User: What is the target?

Reply: It is a gammaproteobacterial protein containing an L,D-TPase catalytic domain.

User: I have an 87-residue minibinder for it.
Target sequence: MSLSATFRTLLLAVLLAGVSPPVDAAGQTWIQIDKTARTLTLFEGDVPLLEFPVALGRNPIGPKREQGDGKTPEGRYFILSRLRNSRFHRALQVSYPSLSDQMLADARGVPPGGRIMIHGVGPNERAEQLHPLFDWTDGCIAVTDEQIEALWARVPVGTPVDILP
Starting binder sequence: QSLEAMQRMIEYLKQLLKRVRAINDDDDDDDDDDDDARALLYLQYLLEEVIEYMEAAIANGDEAMFRIVQKYAMRIYRRIRRYMRRR

Predicted starting complex, target first:
Amino acid sequence: MSLSATFRTLLLAVLLAGVSPPVDAAGQTWIQIDKTARTLTLFEGDVPLLEFPVALGRNPIGPKREQGDGKTPEGRYFILSRLRNSRFHRALQVSYPSLSDQMLADARGVPPGGRIMIHGVGPNERAEQLHPLFDWTDGCIAVTDEQIEALWARVPVGTPVDILP
Amino acid sequence: QSLEAMQRMIEYLKQLLKRVRAINDDDDDDDDDDDDARALLYLQYLLEEVIEYMEAAIANGDEAMFRIVQKYAMRIYRRIRRYMRRR
Repeated sequence: MSLSATFRTLLLAVLLAGVSPPVDAAGQTWIQIDKTARTLTLFEGDVPLLEFPVALGRNPIGPKREQGDGKTPEGRYFILSRLRNSRFHRALQVSYPSLSDQMLADARGVPPGGRIMIHGVGPNERAEQLHPLFDWTDGCIAVTDEQIEALWARVPVGTPVDILP
Repeated sequence: QSLEAMQRMIEYLKQLLKRVRAINDDDDDDDDDDDDARALLYLQYLLEEVIEYMEAAIANGDEAMFRIVQKYAMRIYRRIRRYMRRR
């Protein structure tokens, strides 16, 4: 079976799952990260509640495919955990790698990586100077410390996260 | 028949998913210190994805894709079973 056929099947499955929100998702919070626009938007249903500029991974073009590539994932994810104390102030863990991320990495014989976070800047002076002007992370999505606290107050575990190219 | 076997596997995985969801829904502790509970939640998301891809493979008549996803299904199944034995 060619990789193109597998990729088409994965795209079809994603389209079926992501074309419309689940019936129970009306009025639910979810996060959209638009990599081209460099924005993170917290939605409730169709209503944007918060919108923040983000910094992405240092190689921001294209989806993450392997550990160490410096890329930010693209696709559908969920908030997996909430870390009160992080070297970057606070963090929300994204569910990378998804099944498709694992399958694509395995096809290339490489590890997919992990521990992709939405996080603050923390007390790191280099990160403070770069944010949000440059993409400075290893693949995570950075906001300010104040902005991660605003998200923390509103984002439970299980919140959907759509990361667009 | 191969199709019937594939459909039975999906049904078995859906029953497993129902059990995993019930465990994760009963775990109402949403604080920072519960790494083990979050491990089963991650496995739940992977299992949901496996089922979606298996169903799509059947719908497209893509038996090779089903076999690829089945390997991941078995890994996820074993990880869930190990977690459940510890509880």
Where does it sit?

Reply: Its second and third helices and an acidic loop face a site spanning the target's strand residues Arg76 to Arg82, the loop around Pro97, the helix from Leu99 to Asp106 and the N-terminal helix. Every structure and every effect on binding here comes from computation, with no experiment behind it.

User: Does the first step, Ala57→Gly/Val69→Asp/Tyr72→Leu, weaken or strengthen the association?

Reply: It weakens it greatly in the prediction, leaving no reliable pose. Originally the binder's Tyr72 rests against the target's Leu99, Met103 and Asp106 and hydrogen-bonds to Asp106. Binder Val69 grazes target Met103, and binder Ala57 makes no lasting contact. Losing the ring, putting charge beside methionine or loosening a helix with glycine could each contribute.

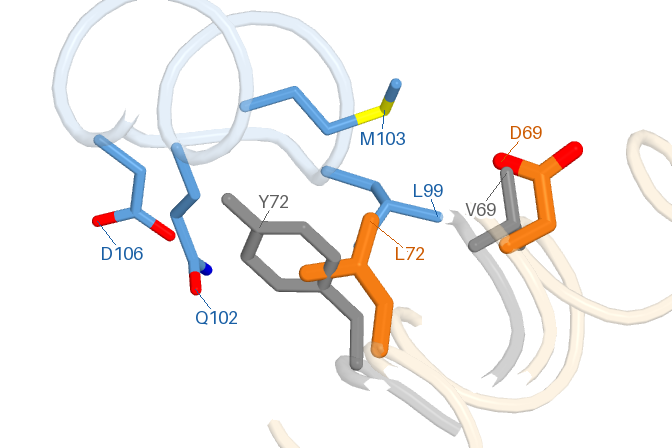
Tyr72→Leu and Val69→Asp near target Leu99, Met103 and Asp106, with old side chains gray, new ones orange and target residues blue. In every panel, a dashed line is a polar contact in that particular model; a bond that most other predictions lack is treated as absent in the text.

User: What is the net effect of Tyr72→His?

Reply: Essentially none is predicted, so the starting design remains the running best. Histidine keeps the packing against the target's Leu99, Met103 and Asp106 and adds Gln102. The hydrogen bond to Asp106 goes, as does binder Asp30's salt bridge to target Arg82. A smaller ring apparently suffices here.

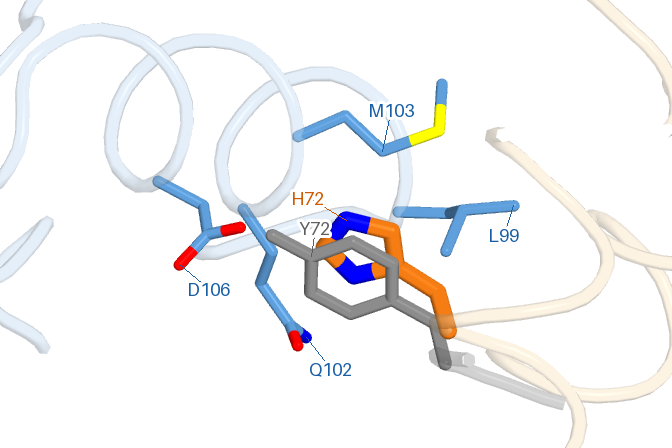
Tyr72→His beside target Leu99, Gln102, Met103 and Asp106.

User: How would the binder fare with Tyr42→Lys/Leu46→Arg/Val69→Glu?

Reply: Likely far worse, with no dependable placement predicted. Binder Tyr42 normally lies against target Leu80 and Pro97, hydrogen-bonding to the Pro97 backbone and to Gln102, while binder Leu46 covers target Ser98 and Leu99. Burying charges on this largely uncharged surface is probably costly, though no single mutation can be blamed.

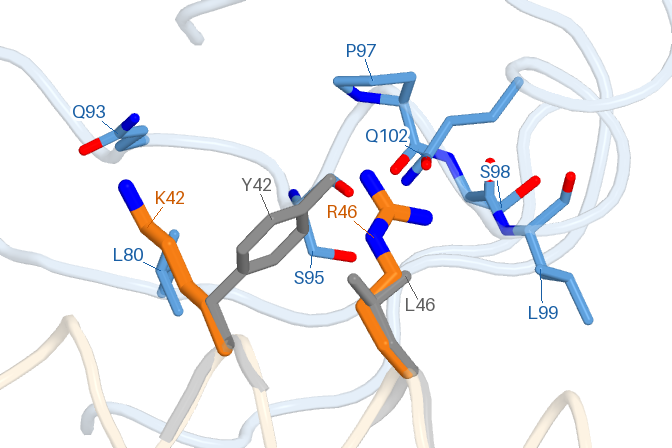
Leu46→Arg and Tyr42→Lys, laid onto the earlier pose, near target Leu80, Pro97, Ser98 and Leu99.

User: Does binding survive Asp30→Lys/Asp32→Gly/Ala37→Ile intact?

Reply: Yes, and it is predicted to improve, making this the running best. Binder residue 30 loses its salt bridge to target Arg82, but binder Asp31 takes it over and adds a backbone-to-backbone hydrogen bond with Arg82. The new lysine and glycine only brush the target, the isoleucine makes no lasting contact, and binder Arg38 leaves target Ser81. The loop may settle better against the strand, but the credit cannot be divided.

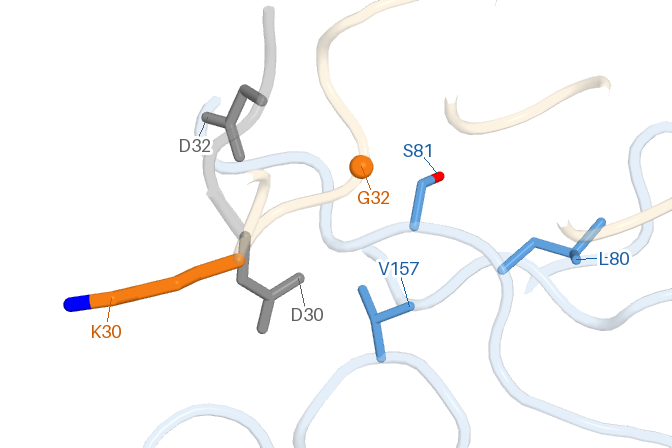
Asp32→Gly and Asp30→Lys near target Leu80, Ser81 and Val157, with the old binder laid onto the new pose.

User: Does adding Asn60→Ala make it a weaker binder?

Reply: No, predicted binding is about unchanged, and the mutation is not kept. Neither side chain at this position on the binder's second helix holds a contact with the target.

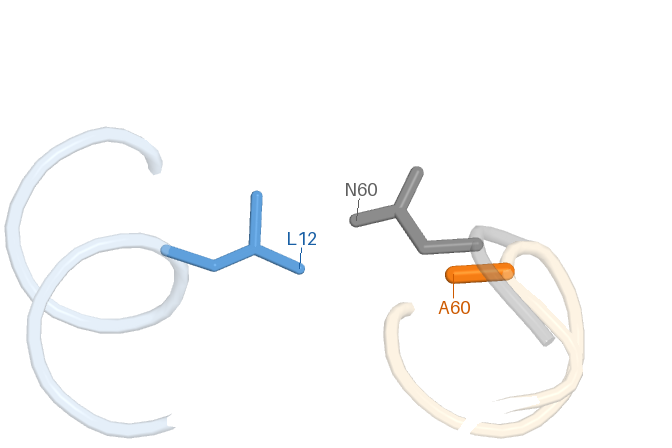
Asn60→Ala with target Leu12.

User: Does Tyr42→Ala weaken or strengthen the association?

Reply: It weakens it sharply in the model, and no trustworthy pose remains. In the running best, this tyrosine packs against target Leu80 and Ser95 and hydrogen-bonds to the Pro97 backbone. Alanine can do neither, so this lone mutation suggests that Tyr42 anchors the binder.

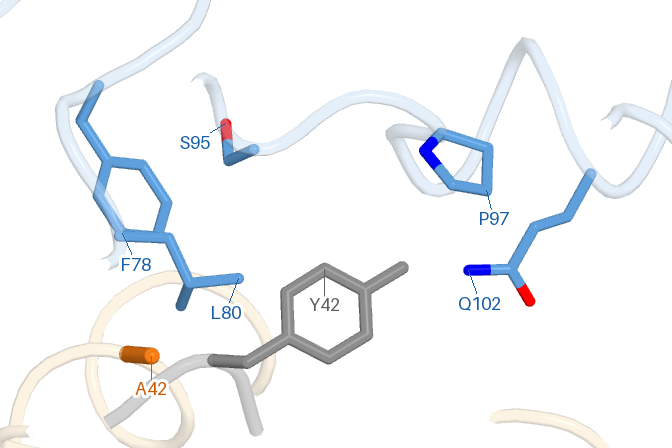
Tyr42→Ala among target Phe78, Leu80, Ser95, Pro97 and Gln102.

User: What is the net effect of Tyr42→Phe/Arg75→Leu/Ile76→Met?

Reply: A large predicted loss, without a credible pose. Phenylalanine retains the ring but lacks the hydroxyl that reaches the target's Pro97 backbone. Leucine cannot replace binder Arg75's salt bridge to target Asp106, and binder Ile76 only skims target Leu99. Either polar loss could matter, and this step cannot separate them.

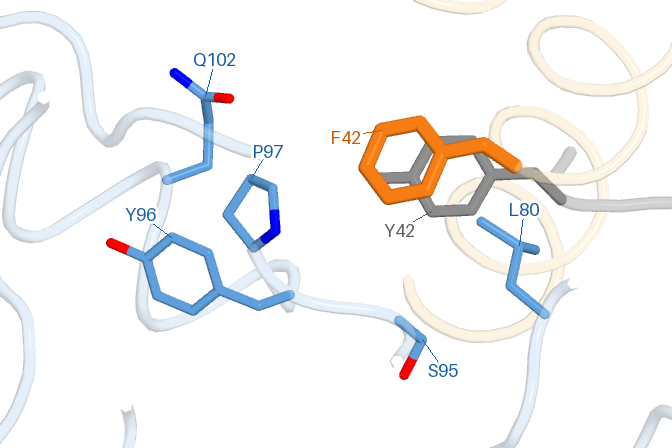
Tyr42→Phe near target Leu80, Ser95, Pro97 and Gln102.

User: With Glu52→Lys, how would it compare with the running best?

Reply: Likely worse. The glutamate forms a salt bridge with target Arg76, whereas lysine finds no stable partner and is probably repelled. The modelled binder shifts: its Asp31 moves its backbone bond from target Arg82 to Arg84, and its Tyr42 and Tyr45 lose target Ser95 and Leu80, respectively.

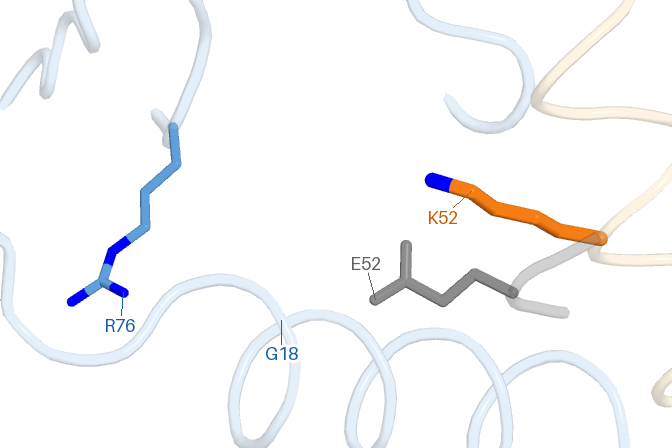
Glu52→Lys near target Gly18 and Arg76.

User: Does binding survive Arg38→Phe intact?

Reply: No, it is predicted to weaken greatly. The arginine lies against target Leu80, while phenylalanine meets Ser81 instead. Binder Asp31 loses its backbone bond to target Arg82, and binder Tyr42 loses target Ser95. A rigid ring may fit poorly where a flexible chain lies comfortably.

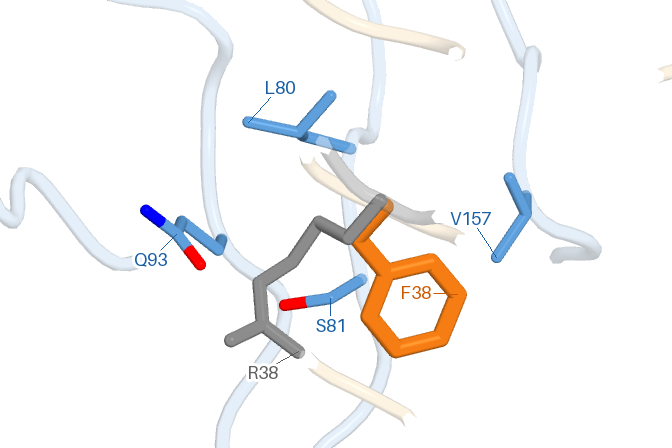
Arg38→Phe near target Leu80, Ser81, Gln93 and Val157.

User: Does Glu52→Asn/Asp62→Val/Tyr72→Phe make it a weaker binder?

Reply: Yes, much weaker by prediction, with the pose unresolved. The binder gives up the charge that pairs with target Arg76 and the hydroxyl that bonds to target Asp106, while its Asp62 has no regular contact to lose. Since histidine at 72 is tolerated without that bond, the hydroxyl alone is a doubtful explanation.

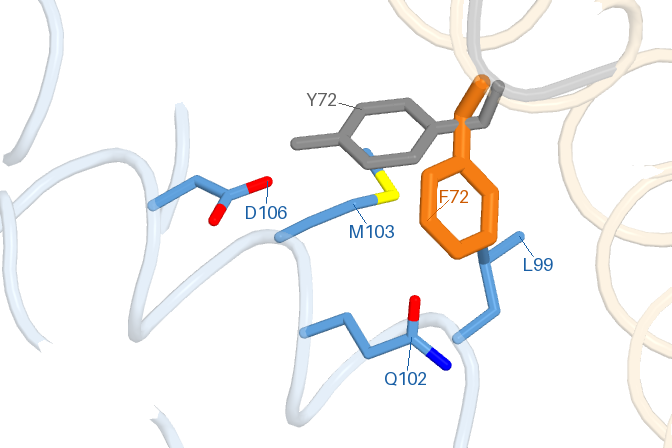
Tyr72→Phe, laid onto the earlier pose, near target Leu99, Gln102, Met103 and Asp106.

User: Does Glu49→Tyr weaken or strengthen the association?

Reply: It weakens it severely in the prediction, which settles on no clear pose. The glutamate packs against target Ser98 and Leu99 and hydrogen-bonds to the backbone of Leu99 and Ser100. Those residues begin a helix, where exposed amides welcome a carboxylate. Bulky, neutral tyrosine probably cannot cap it that way.

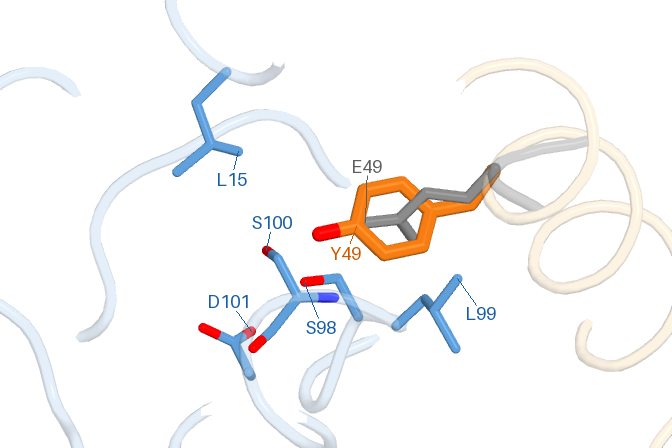
Glu49→Tyr, laid onto the earlier pose, near target Ser98, Leu99, Ser100 and Asp101.

User: What is the net effect of Leu41→Glu?

Reply: A large loss in predicted binding. Leucine sits against target Leu80, which glutamate scarcely reaches. The binder shifts, bringing its Ile37 onto Leu80 but pulling its Tyr45 off, and Asp31's backbone bond to target Arg82 disappears. A charge seems ill suited to this greasy spot.

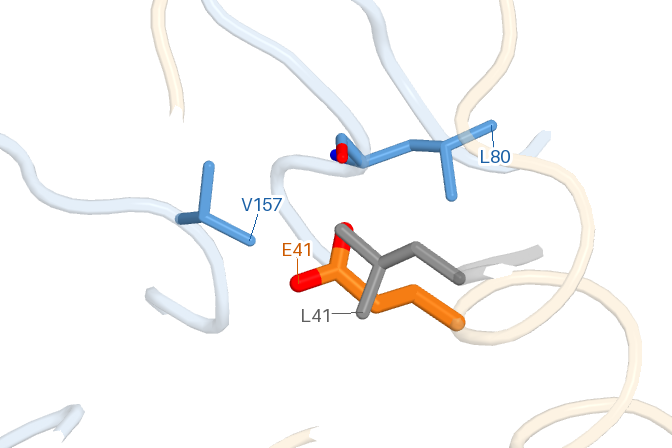
Leu41→Glu beside target Leu80 and Val157.

User: How would it fare carrying Val50→Leu?

Reply: Likely better, and this becomes the running best. Both side chains pack against target Leu99, so the contacts alone do not explain the predicted gain. Leucine may fill the space more snugly, and it generally favors helices more than valine does.

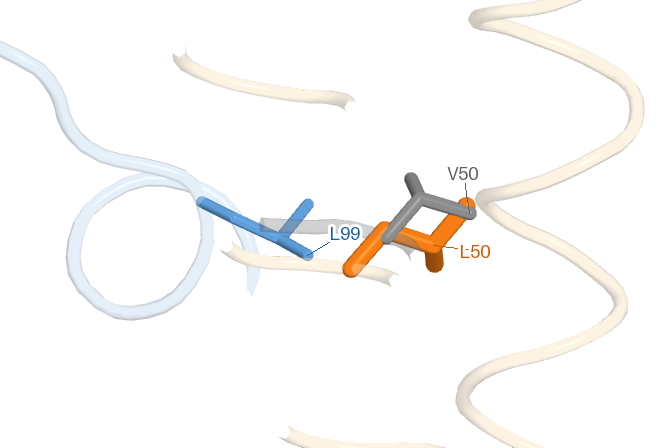
Val50→Leu beside target Leu99.

User: Does binding survive Leu41→Phe intact?

Reply: No, it weakens in the model. Phenylalanine only grazes target Phe78 and Leu80, losing leucine's firm contact with Leu80. Binder Tyr45 also leaves Leu80, gaining target Ser95, Ser98 and a hydrogen bond to the Arg76 backbone. Taken with the glutamate result, this suggests that shape matters here as well as hydrophobicity.

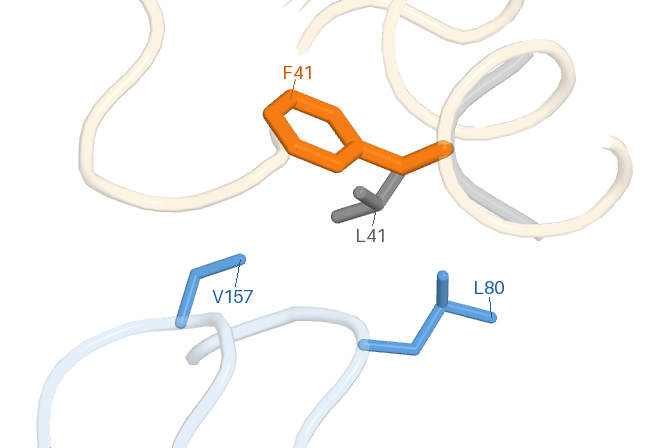
Leu41→Phe beside target Leu80 and Val157.

User: Does Arg38→Ala/Tyr45→Ile/Asp62→Asn make it a weaker binder?

Reply: Yes, weaker according to the prediction. Alanine hardly reaches target Leu80, and isoleucine keeps target Phe78 but loses the tyrosine's hold on Leu80. The asparagine gains target Leu10, and other contacts form with the target's N-terminal helix. These apparently fail to offset the thinner cover over Leu80.

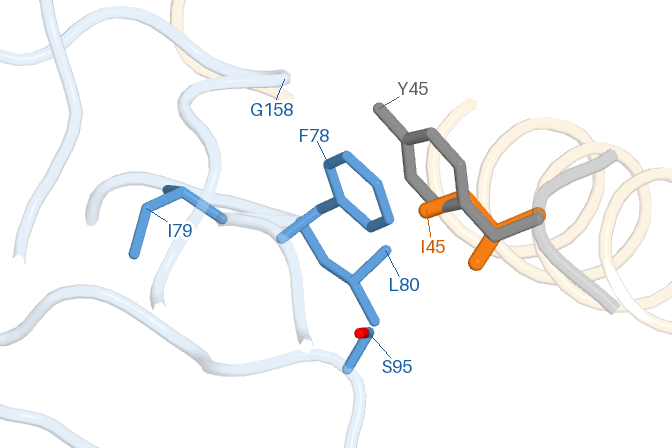
Tyr45→Ile near target Phe78, Leu80 and Ser95.

User: Does Leu46→Trp/Tyr53→Phe/Val69→Lys weaken or strengthen the association?

Reply: It is predicted to weaken it. Tryptophan keeps target Ser98 and Leu99, adding Gln102 and a hydrogen bond to the Pro97 backbone, and lysine packs against target Met103. However, phenylalanine retains only target Leu99, dropping the tyrosine's contacts with Val14 and Ser100. Binder Glu49 also loses its packing on target Ser98, and binder Met65 leaves target Leu10. The added bulk may disturb its neighbors, but the cause is not isolated.

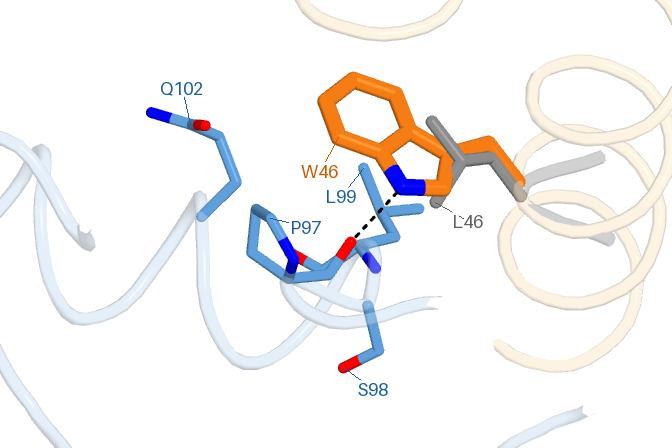
Leu46→Trp beside target Pro97, Ser98, Leu99 and Gln102.

User: What is the net effect of Glu48→Trp/Leu50→Ile/Tyr53→Gln?

Reply: A net loss in computed binding. Tryptophan reaches target Ser20, Pro21 and Pro22, whereas the glutamate only brushes Phe78. Isoleucine still meets target Leu99, and glutamine keeps Leu99 and hydrogen-bonds to Ser100 but loses Val14. The pose moves and binder Tyr45 slips off target Leu80, which may outweigh the new contacts.

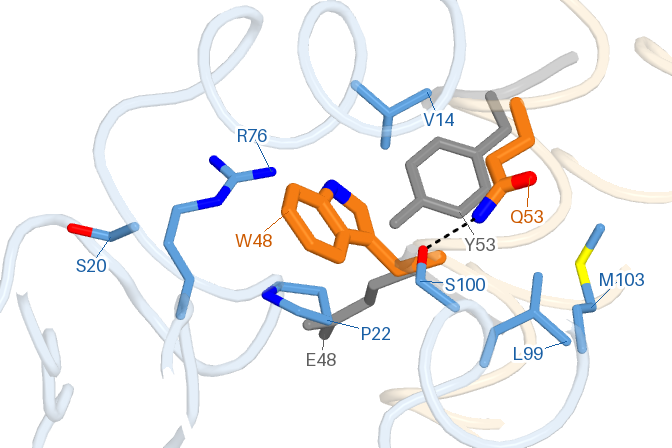
Tyr53→Gln and Glu48→Trp near target Val14, Ser20, Pro22, Leu99 and Ser100.

User: Which design is best overall?

Reply: The one carrying Asp30→Lys/Asp32→Gly/Ala37→Ile/Val50→Leu. It is predicted to bind far better than the starting design, with a confidently modelled interface.
Final binder sequence: QSLEAMQRMIEYLKQLLKRVRAINDDDDDKDGDDDDIRALLYLQYLLEELIEYMEAAIANGDEAMFRIVQKYAMRIYRRIRRYMRRR

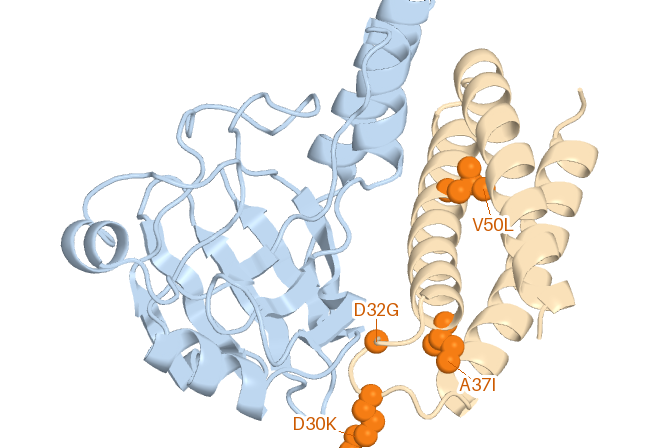
The whole final complex, with the target pale blue, the binder pale orange and side chains that differ from the start as orange spheres.

User: What does this target want from a binder?

Reply: The predictions favor close packing around two target leucines. Leu80 is covered by the binder's flexible Arg38, aliphatic Leu41 and aromatic Tyr42 and Tyr45, with Tyr42 also bonding to the target's Pro97 backbone. Target Leu99 is surrounded by binder Leu46, Leu50, Tyr53 and Tyr72. Leucine is preferred over valine at 50, and histidine is tolerated at 72.

Polar partners complete the modelled interface. Binder Glu49 caps the target helix at Leu99 and Ser100, Glu52 pairs with target Arg76, and Asp31 holds target Arg82 by both backbone and side chain. Binder Arg75 pairs with target Asp106, though its contribution is never tested alone.

The predictions argue against alanine at binder position 42, phenylalanine at 38 or 41, glutamate at 41, tyrosine at 49 and lysine at 52. They also disfavor variants that pick up peripheral contacts while uncovering target Leu80.